Scientist: The target is a bacterial DUF3892 domain-containing protein: MADVQVTCINKRDRNSTHEGITHLGNPNSANGGWKWTRAQVIASIEAKDNTFYTMVNGNRGNIGVVDGPNGKYVRTYADGKWNDNLLALPECS

The starting antibody Fv, with each chain numbered sequentially, is: VH: EVQLVESGGGLVKPGGSLRLSCAASGFSFSNSRMSWVRQTPEKRLEWVATISPIGGKTYFPDSVQGRFTISRDNAKNSLYLQMNSLRAEDTAVYYCARHAPNNPNNLLLSWGQGTTVTVSS VL: DIVMTQTPLSLSVTPGQPASISCKSSQSVEFVFGLNRLNWYLQKPGQSPQLLIYLASNRASGVPDRFSGSGSGTDFTLKISRVEAEDVGVYYCLQNLRGRMTFGGGTKVEIK

Here is the predicted structure of the unmutated complex.
């Protein structure tokens, strides 16, 4: 199980909440760059294949799966509390 | 420049022990999953061991389970393979290899030049 | 463990001609949603292996576009559209679906 930093997201539109996140990625070419769909990331988390995190202003946020009314989505949490750090990430190209 | 330099190979008798080292530079060693992969005289590649970036999780194939131990010292950018109860079939070139950090595909990116282990009576 | 079978064991290729290498797995190497965790490596004479293709079809950085990978599930192919002298060596497929990685037996490519 690898612990993977996410540095970018895509959303359906710029005003979307966490439920609107469609992709997560890290474009660092030294690492081979990657962009996954939300479904791929969720499947990886639930299979215990990888863990995912963000670093925003030096603060680590863990990425978890939320089972929402319109389906599963992802959100960051720290110290047992959900937060919005994932939405602060730049758009994946 | 990424560099992985293996050392500690040699000639050893069956039942003996050997400790391999890998000196790493040019990348964030503490963020990288690390592996040992060996190449037999017949040129087959076999995965031997993997260790998580922090060192809390290790993985081995059945062929070496219980005989080999993998460890790392992130302060020294060093990876180790302790090989015990060596057998003739452990004769190989042993490569230190790094996985792509922060990449969910578990991608095996870079290999060292290898160190030769010969197990012979 | 997942067994990886490569064919052929060796190829002798006229320069400029195409080459094709097959890798078959004993079980599907698809993780989820089309992510086939199948990789290709080249070991040139006297060198350690180097990554060519990851996730079945993605070229690694610096790999020429004459190399292409295809396939899914259990059947995979590496193609070289025009073999050059620098392409000689042994080609290996690797599955890394889960924590237990296994390699194909290798395919030696030579220039005739």
């Amino acid at each position: 199980m690898a612990d993977v930093q996410v540095t970018c997201i895509n959303k359906r539109d710029r005003n979307s909440t966490h439920e609107g996140i469609t992709h997560l990625g890290n474009p660092n070419s030294a690492n081979g760059g990657w962009k996954w769909t939300r479904a791929q990331v969720i499947a990886s988390i639930e299979a215990k294949d990888n863990t995912f995190y963000t670093m925003v202003n030096g603060n680590r946020g863990n990425i978890g799966v939320v089972d929402g009314p319109n389906g599963k989505y992802v959100r960051t949490y720290a110290d047992g509390k959900w937060n919005d750090n994932l939405l602060a990430l730049p758009e994946c190209s | 420049e990424v560099q992985l330099v293996e050392s500690g190979g040699g000639l050893v008798k069956p039942g003996g022990s050997l400790r391999l080292s890998c000196a790493a530079s040019g990348f964030s060693f503490s963020n990288s999953r690390m592996s040992w992969v060996r190449q037999t005289p017949e040129k087959r590649l076999e995965w031997v061991a993997t260790i998580s970036p922090i060192g809390g999780k290790t993985y081995f194939p059945d062929s070496v389970q219980g005989r080999f131990t993998i460890s790392r010292d992130n302060a020294k950018n060093s990876l180790y393979l302790q090989m015990n109860s060596l057998r003739a079939e452990d004769t190989a070139v042993y490569y230190c290899a790094r996985h792509a950090p922060n990449n969910p595909n578990n991608l095996l990116l870079s290999w060292g030049q290898g160190t030769t282990v010969t197990v012979s009576s | 463990d997942i067994v990886m079978t490569q064919t052929p064991l060796s190829l002798s290729v006229t320069p400029g001609q195409p080459a094709s290498i097959s890798c078959k797995s004993s079980q599907s190497v698809e993780f989820v949603f089309g992510l086939n965790r199948l990789n290709w490596y080249l070991q040139k004479p006297g060198q350690s292996p180097q990554l060519l293709i990851y996730l079945a079809s993605n070229r690694a950085s610096g790999v020429p576009d004459r190399f292409s990978g295809s396939g899914s599930g259990t059947d995979f192919t590496l193609k070289i559209s025009r073999v050059e002298a620098e392409d000689v060596g042994v080609y290996y497929c690797l599955q890394n679906l889960r924590g237990r990685m296994t390699f194909g037996g290798g395919t030696k490519v030579e220039i005739k």

Colleague: The structures and binding effects, however plausible, are all computed rather than measured.

Scientist: VH Arg33 hydrogen-bonds to the target's Met1 backbone and rests against Ala2, while VH Asn105 grazes target Trp36. Is complex formation favoured or disfavoured by VH Arg33Lys/Asn105Pro?

Colleague: Strongly disfavoured, in the prediction. The Fv has no reliable placement, so new contacts can't be read. Proline may distort CDR-H3, but either substitution could be responsible.

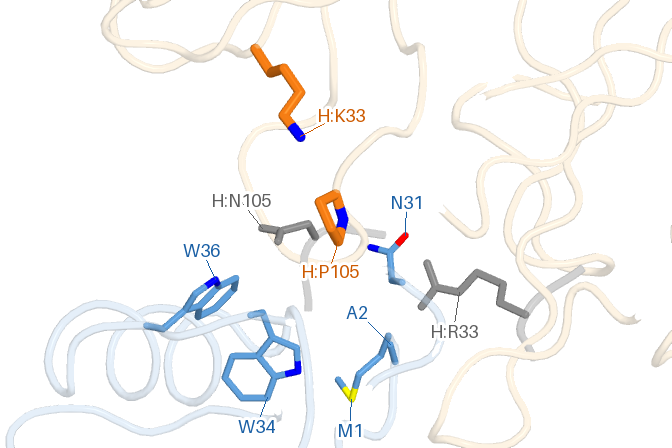
VH Arg33Lys/Asn105Pro near target Met1, Ala2 and Trp36, with old side chains gray, new ones orange and target residues blue. Here and below, any dashes link polar atoms that lie close in one sampled model; some don't hold up in repeat predictions, and the text doesn't count them.

Scientist: VH Tyr59 also hydrogen-bonds to the target's Met1 backbone. Does VH Tyr59Phe sacrifice binding strength?

Colleague: No, predicted strength is about preserved. Without the hydroxyl, Phe59 makes no lasting contact, so that bond probably contributes little. The starting design remains the reference.

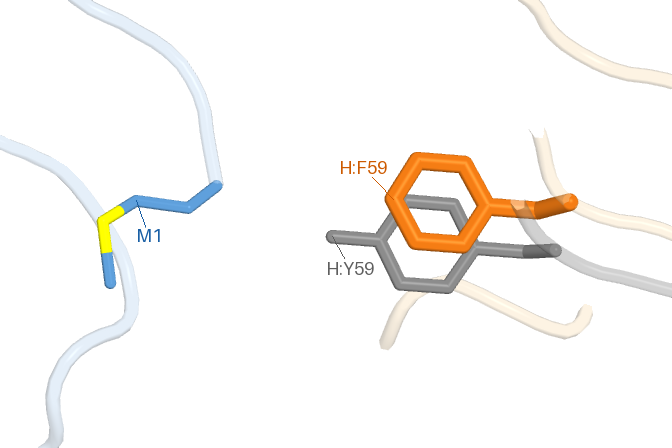
VH Tyr59Phe beside target Met1.

Scientist: VH Asn106, in CDR-H3, has no stable contact with the target. Might VH Asn106Arg be expected to bind more poorly?

Colleague: No, it is expected to bind better, and it becomes the reference. Arg106 forms a salt bridge with target Asp49 and hydrogen-bonds to its backbone. The long, positive side chain apparently reaches an acid that asparagine cannot, outweighing VH Arg33's lost packing against target Ala2.

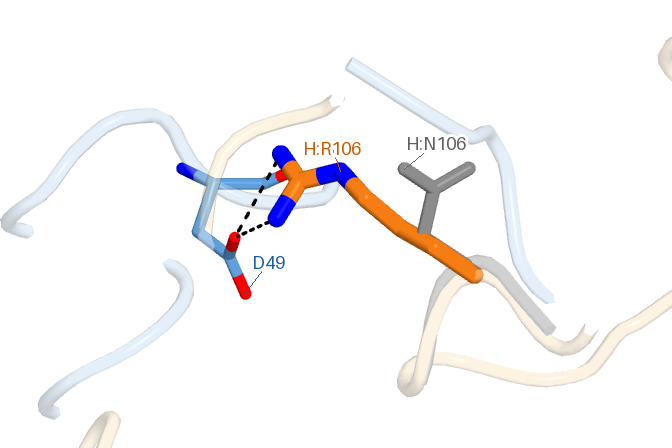
VH Asn106Arg beside target Asp49.

Scientist: VH Tyr59 now only brushes target Met1. VH Asn102 lies against target Gln5, hydrogen-bonds to its backbone, and bonds through its own backbone to Trp34. Does VH Tyr59Gly/Asn102Ser make the binder stick better?

Colleague: No, predicted binding is worse. Gly59 is out of contact, and Ser102 keeps everything except the bond to Gln5. Serine may be too short to make it, though the glycine could share the blame.

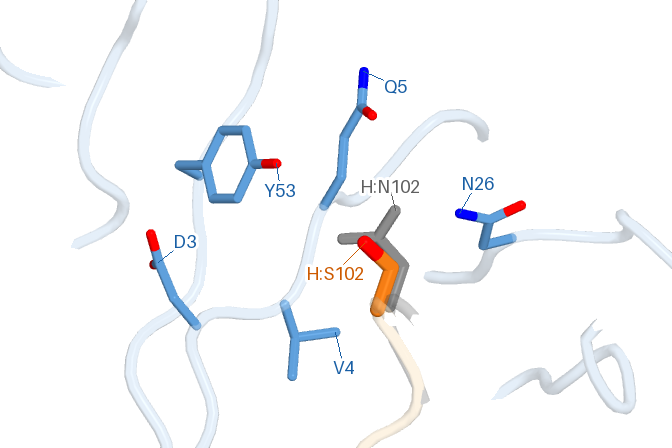
VH Asn102Ser near target Val4, Gln5 and Tyr53.

Scientist: What happens to binding with VH Asn102Tyr alone, at that same spot against target Gln5 and Trp34?

Colleague: It decreases in the model. Tyr102 also keeps the packing and the Trp34 bond but loses the Gln5 bond, and its neighbours' new contacts with target Asn31 and Trp36 don't compensate. Since smaller and larger residues both miss that bond, asparagine's amide seems to have the geometry for it.

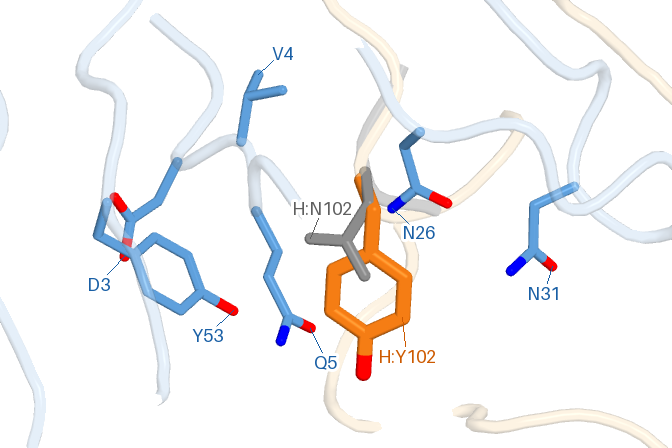
VH Asn102Tyr near target Gln5, Asn31 and Tyr53.

Scientist: VH Asn103 hydrogen-bonds to the target's Gly32 backbone, and VL Phe31, in CDR-L1, lies against target Ser44 and Asp49. Is VH Asn103Ser/VL Phe31Ile an upgrade over the reference?

Colleague: No, it's a predicted downgrade. Ser103 only skims target Val4, Ser29 and Trp34, and Ile31 hardly reaches Asp49. VH Asn102 and Pro104 also lose their bonds to target Gln5 and Asn50. Both smaller residues seem to loosen the fit, and their effects can't be separated.

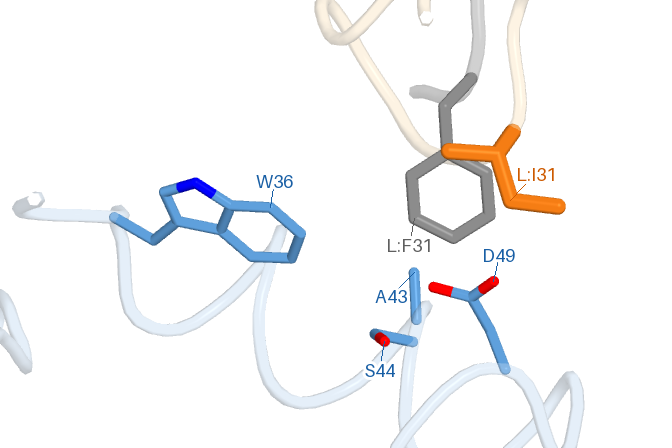
VL Phe31Ile near target Ser44 and Asp49.

Scientist: VH Arg33 now sits lightly against target Met1 and Ala2, with VL Phe31 still on Ser44 and Asp49. Is complex formation favoured by VH Arg33Ser/VL Phe31Met?

Colleague: It is predicted to be disfavoured. Ser33 loses contact, while Met31 keeps both partners and adds target Trp36. VL Phe33 stops packing against target Gln40. A flexible chain may brace CDR-L1 less well than a ring, but the contacts don't settle the cause.

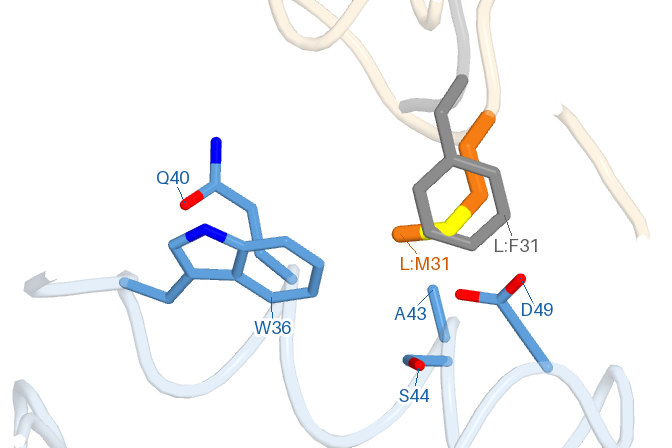
VL Phe31Met near target Trp36, Gln40, Ser44 and Asp49.

Scientist: VL Leu35 nestles against target Trp36 and Gln40, and framework VL Tyr54 grazes target Asn31 and Gly33. Does VL Leu35Glu/Tyr54Asn sacrifice strength?

Colleague: Yes, a great deal, by prediction. Glu35 hydrogen-bonds to Trp36 but gives up the packing, Asn54 is out of contact, and VL Phe33 loses its backbone bond to Gln40. Putting a charge against a tryptophan face is plausibly costly, though removing the tyrosine may matter too.

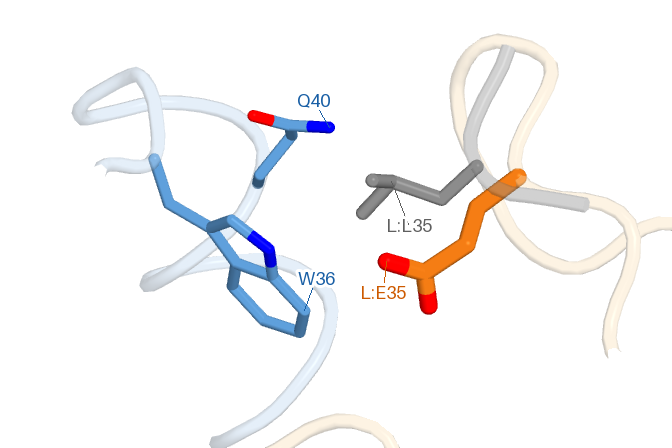
VL Leu35Glu beside target Trp36 and Gln40.

Scientist: VH Pro104 sits among target Val4, Trp34, Trp36 and Phe52, with its backbone bonded to Asn50. Might VH Pro104Phe bind more poorly?

Colleague: Yes, far poorer binding is expected, and the model finds no convincing arrangement for the complex. Proline's compact ring probably both fits this aromatic pocket and fixes the loop's shape, which phenylalanine can't reproduce just by being hydrophobic.

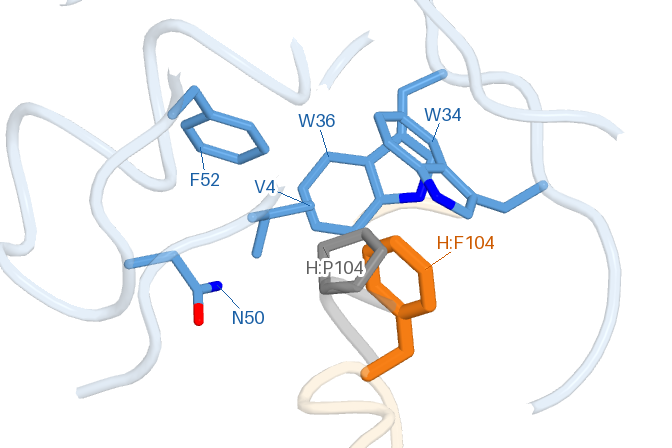
VH Pro104Phe among target Val4, Trp34, Trp36, Asn50 and Phe52.

Scientist: VH Ala100 and Pro101 each make only glancing contact with target Ser29. Does VH Ala100Pro/Pro101Met make the binder stick better?

Colleague: Yes, predicted binding improves, and this becomes the reference. Both new residues lie against target Asn31, and Met101's backbone hydrogen-bonds to it. VH Asn102, Asn103 and Asn105 gain bonds to target Tyr53, Asn31 and Trp36, although VH Pro104 loses its bond to Asn50. Moving the proline may reshape the loop, and it frees a backbone NH at 101, but the credit belongs to the pair.

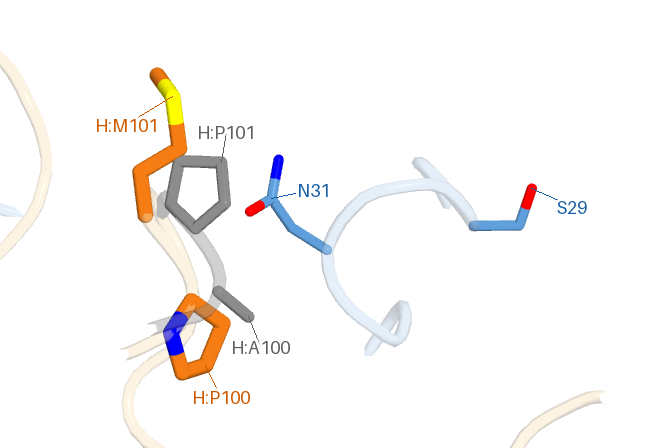
VH Ala100Pro/Pro101Met near target Ser29 and Asn31.

Scientist: VH Pro104 still fills its pocket, and VH Leu109 rests on target Asn31. Suppose we introduce VH Pro104Gly/Leu109His. What happens to binding?

Colleague: It falls sharply in the prediction, leaving no trustworthy placement. Glycine would empty the pocket and slacken the loop, consistent with a need for proline's shape, but His109 may contribute as well.

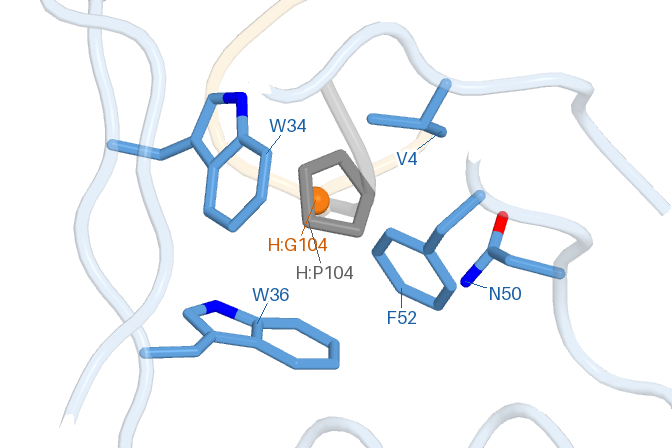
VH Pro104Gly, laid onto the earlier design's pose, among target Val4, Trp34, Trp36 and Phe52.

Scientist: VL Phe33 covers target Ala39 and Gln40, with a backbone bond to Gln40, and VL Leu35 meets Trp36 and Gln40. Is VL Phe33Ser/Leu35Pro an upgrade?

Colleague: No, the model makes it a downgrade. Ser33 loses contact, Pro35 scarcely reaches Gln40, and the Fv shifts. New VH contacts with target Asp3 and Asn50 appear, but CDR-H3 loses bonds to Asn31 and Gln5. The two hydrophobic side chains probably help seat the Fv on the target's helix.

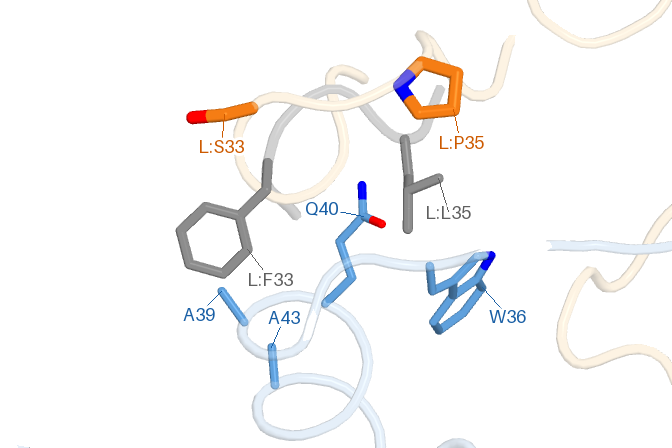
VL Phe33Ser/Leu35Pro near target Trp36, Ala39 and Gln40.

Scientist: VH Asn103 now hydrogen-bonds to the target's Asn31 backbone and leans on Trp34. Is complex formation favoured or disfavoured by VH Asn103Val?

Colleague: Heavily disfavoured, according to the prediction. Val103 still meets Trp34, but its side chain cannot hydrogen-bond. VH Pro100 and Met101 lose their hold on Asn31, and VH Asn102 loses its Gln5 bond. That bond also disappears in the Ser103 design, so the amide at 103 may organize the surrounding loop.

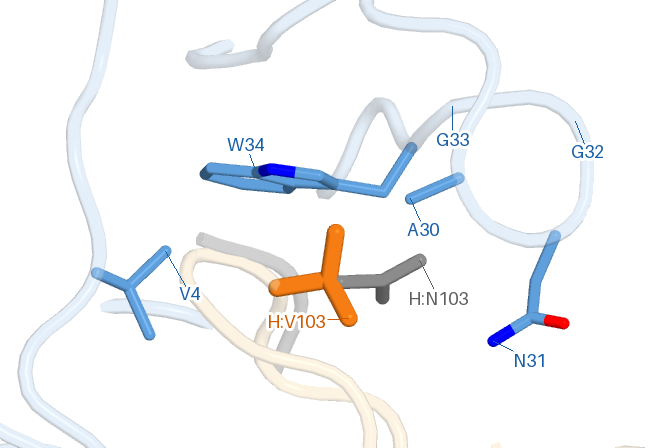
VH Asn103Val near target Asn31, Gly32 and Trp34.

Scientist: Neither VH Leu107 nor VL Ala60, in CDR-L2, touches the target consistently. Does VH Leu107Phe/VL Ala60Phe sacrifice strength?

Colleague: No, predicted strength improves, giving a new reference. Phe60 settles against target Gly32, as does VL Tyr54, while Phe107 brushes Asn31 and Gly32. VH Pro104 and Arg106 bond to target Asn50, though VH Asn102 and Asn105 lose their bonds to Tyr53 and Trp36. Glycine leaves backbone exposed for flat rings to cover, which may explain the gain, but neither substitution is tested alone.

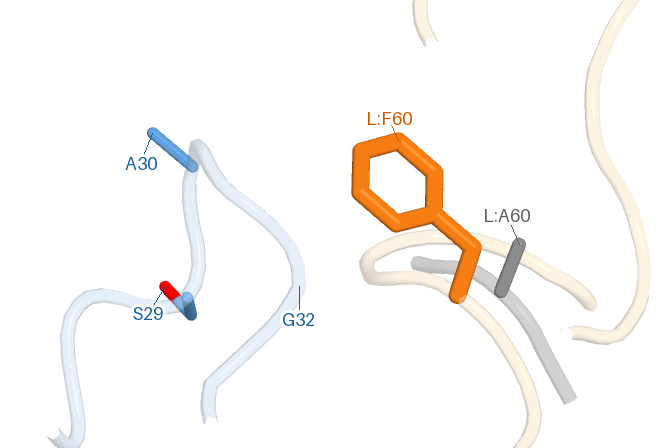
VL Ala60Phe near target Ser29, Ala30 and Gly32.

Scientist: VL Phe31 lies on target Ser44, Ala47 and Asp49. VL Phe33 covers Ala39, Gln40 and Ala43, keeping its backbone bond to Gln40. Might VL Phe31Lys/Phe33Tyr bind more poorly?

Colleague: Yes, much poorer binding is expected. Lys31 forms a salt bridge with Asp49, but VL Arg37 loses its own. Tyr33 keeps only the backbone bond, and VL Val32 leaves target Ala43. The new charge pair seems merely to replace an existing one, while the packing of both rings is lost.

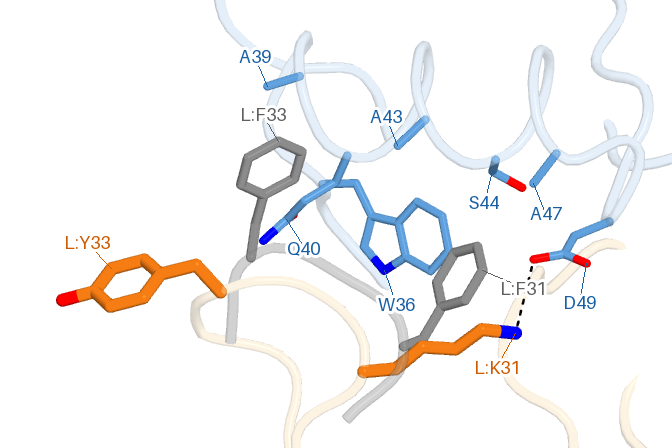
VL Phe31Lys/Phe33Tyr near target Gln40, Ala43, Ser44, Ala47 and Asp49.

Scientist: VH Arg98 skims target Ala30 and Asn31, and VL Ser61 skims Ser29. Does VH Arg98Ile/VL Ser61Gly make the binder stick better?

Colleague: No, predicted binding stays roughly where it is, and the reference stands. Neither new residue keeps contact, suggesting that these light touches at the rim contribute little.

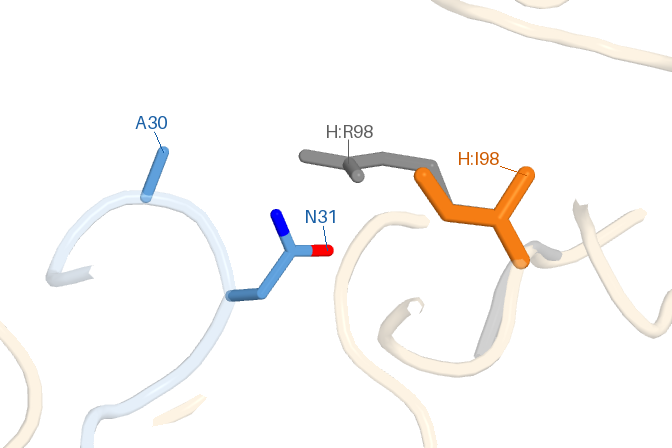
VH Arg98Ile near target Ala30 and Asn31.

Scientist: And what happens to binding if VL Phe31Gly removes the ring from target Ser44, Ala47 and Asp49?

Colleague: It drops steeply in the model. Gly31 makes no lasting contact, VL Val32 leaves Ala43, VL Arg37 loses its salt bridge, and VH Pro104 loses its Asn50 bond. Extra packing elsewhere doesn't compensate. This lone substitution suggests that the ring supports neighbouring contacts, which fits the setbacks in the Ile, Met and Lys designs.

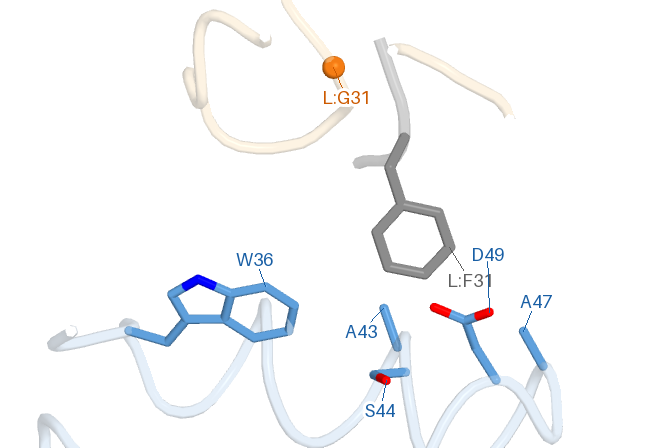
VL Phe31Gly near target Ser44, Ala47 and Asp49.

Scientist: Which design comes out best overall?

Colleague: The one carrying VH Ala100Pro/Pro101Met/Asn106Arg/Leu107Phe and VL Ala60Phe. It is predicted to bind far better than the start, with a confidently modelled interface: VH: EVQLVESGGGLVKPGGSLRLSCAASGFSFSNSRMSWVRQTPEKRLEWVATISPIGGKTYFPDSVQGRFTISRDNAKNSLYLQMNSLRAEDTAVYYCARHPMNNPNRFLLSWGQGTTVTVSS VL: DIVMTQTPLSLSVTPGQPASISCKSSQSVEFVFGLNRLNWYLQKPGQSPQLLIYLASNRFSGVPDRFSGSGSGTDFTLKISRVEAEDVGVYYCLQNLRGRMTFGGGTKVEIK

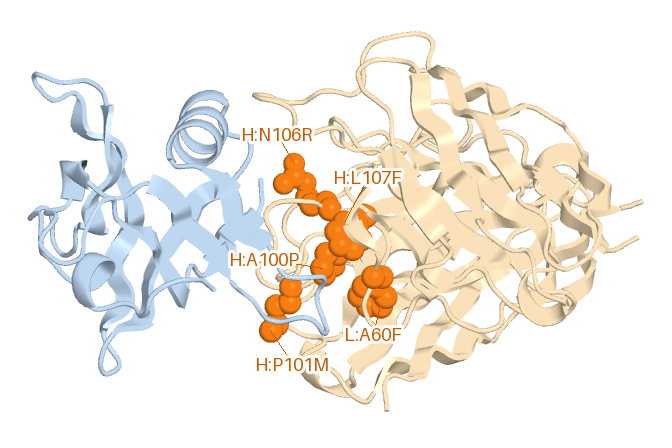
The whole final complex, with the target pale blue, the binder pale orange and side chains that differ from the start as orange spheres.

Scientist: So what does this target want from a binder?

Colleague: The predictions favour a compact proline at VH 104, in the pocket of target Val4, Trp34, Trp36 and Phe52, supported by asparagines at VH 102 and 103 that bond to the target's backbone. They favour arginines at VH 106 and VL 37 facing target Asp49. Along the target's helix they prefer hydrophobic cover, most clearly from VL Phe31 and probably from VL Phe33 and Leu35. Around target Asn31 and Gly32, VH Pro100 with Met101 and VH Phe107 with VL Phe60 each help as a pair.

The hydroxyl of VH Tyr59 and the side chains of VH Arg98 and VL Ser61 look dispensable. The predictions argue against resizing VH Pro104, replacing those two asparagines, or trading CDR-L1's hydrophobic side chains for small or charged ones, even where a new hydrogen bond or salt bridge appears.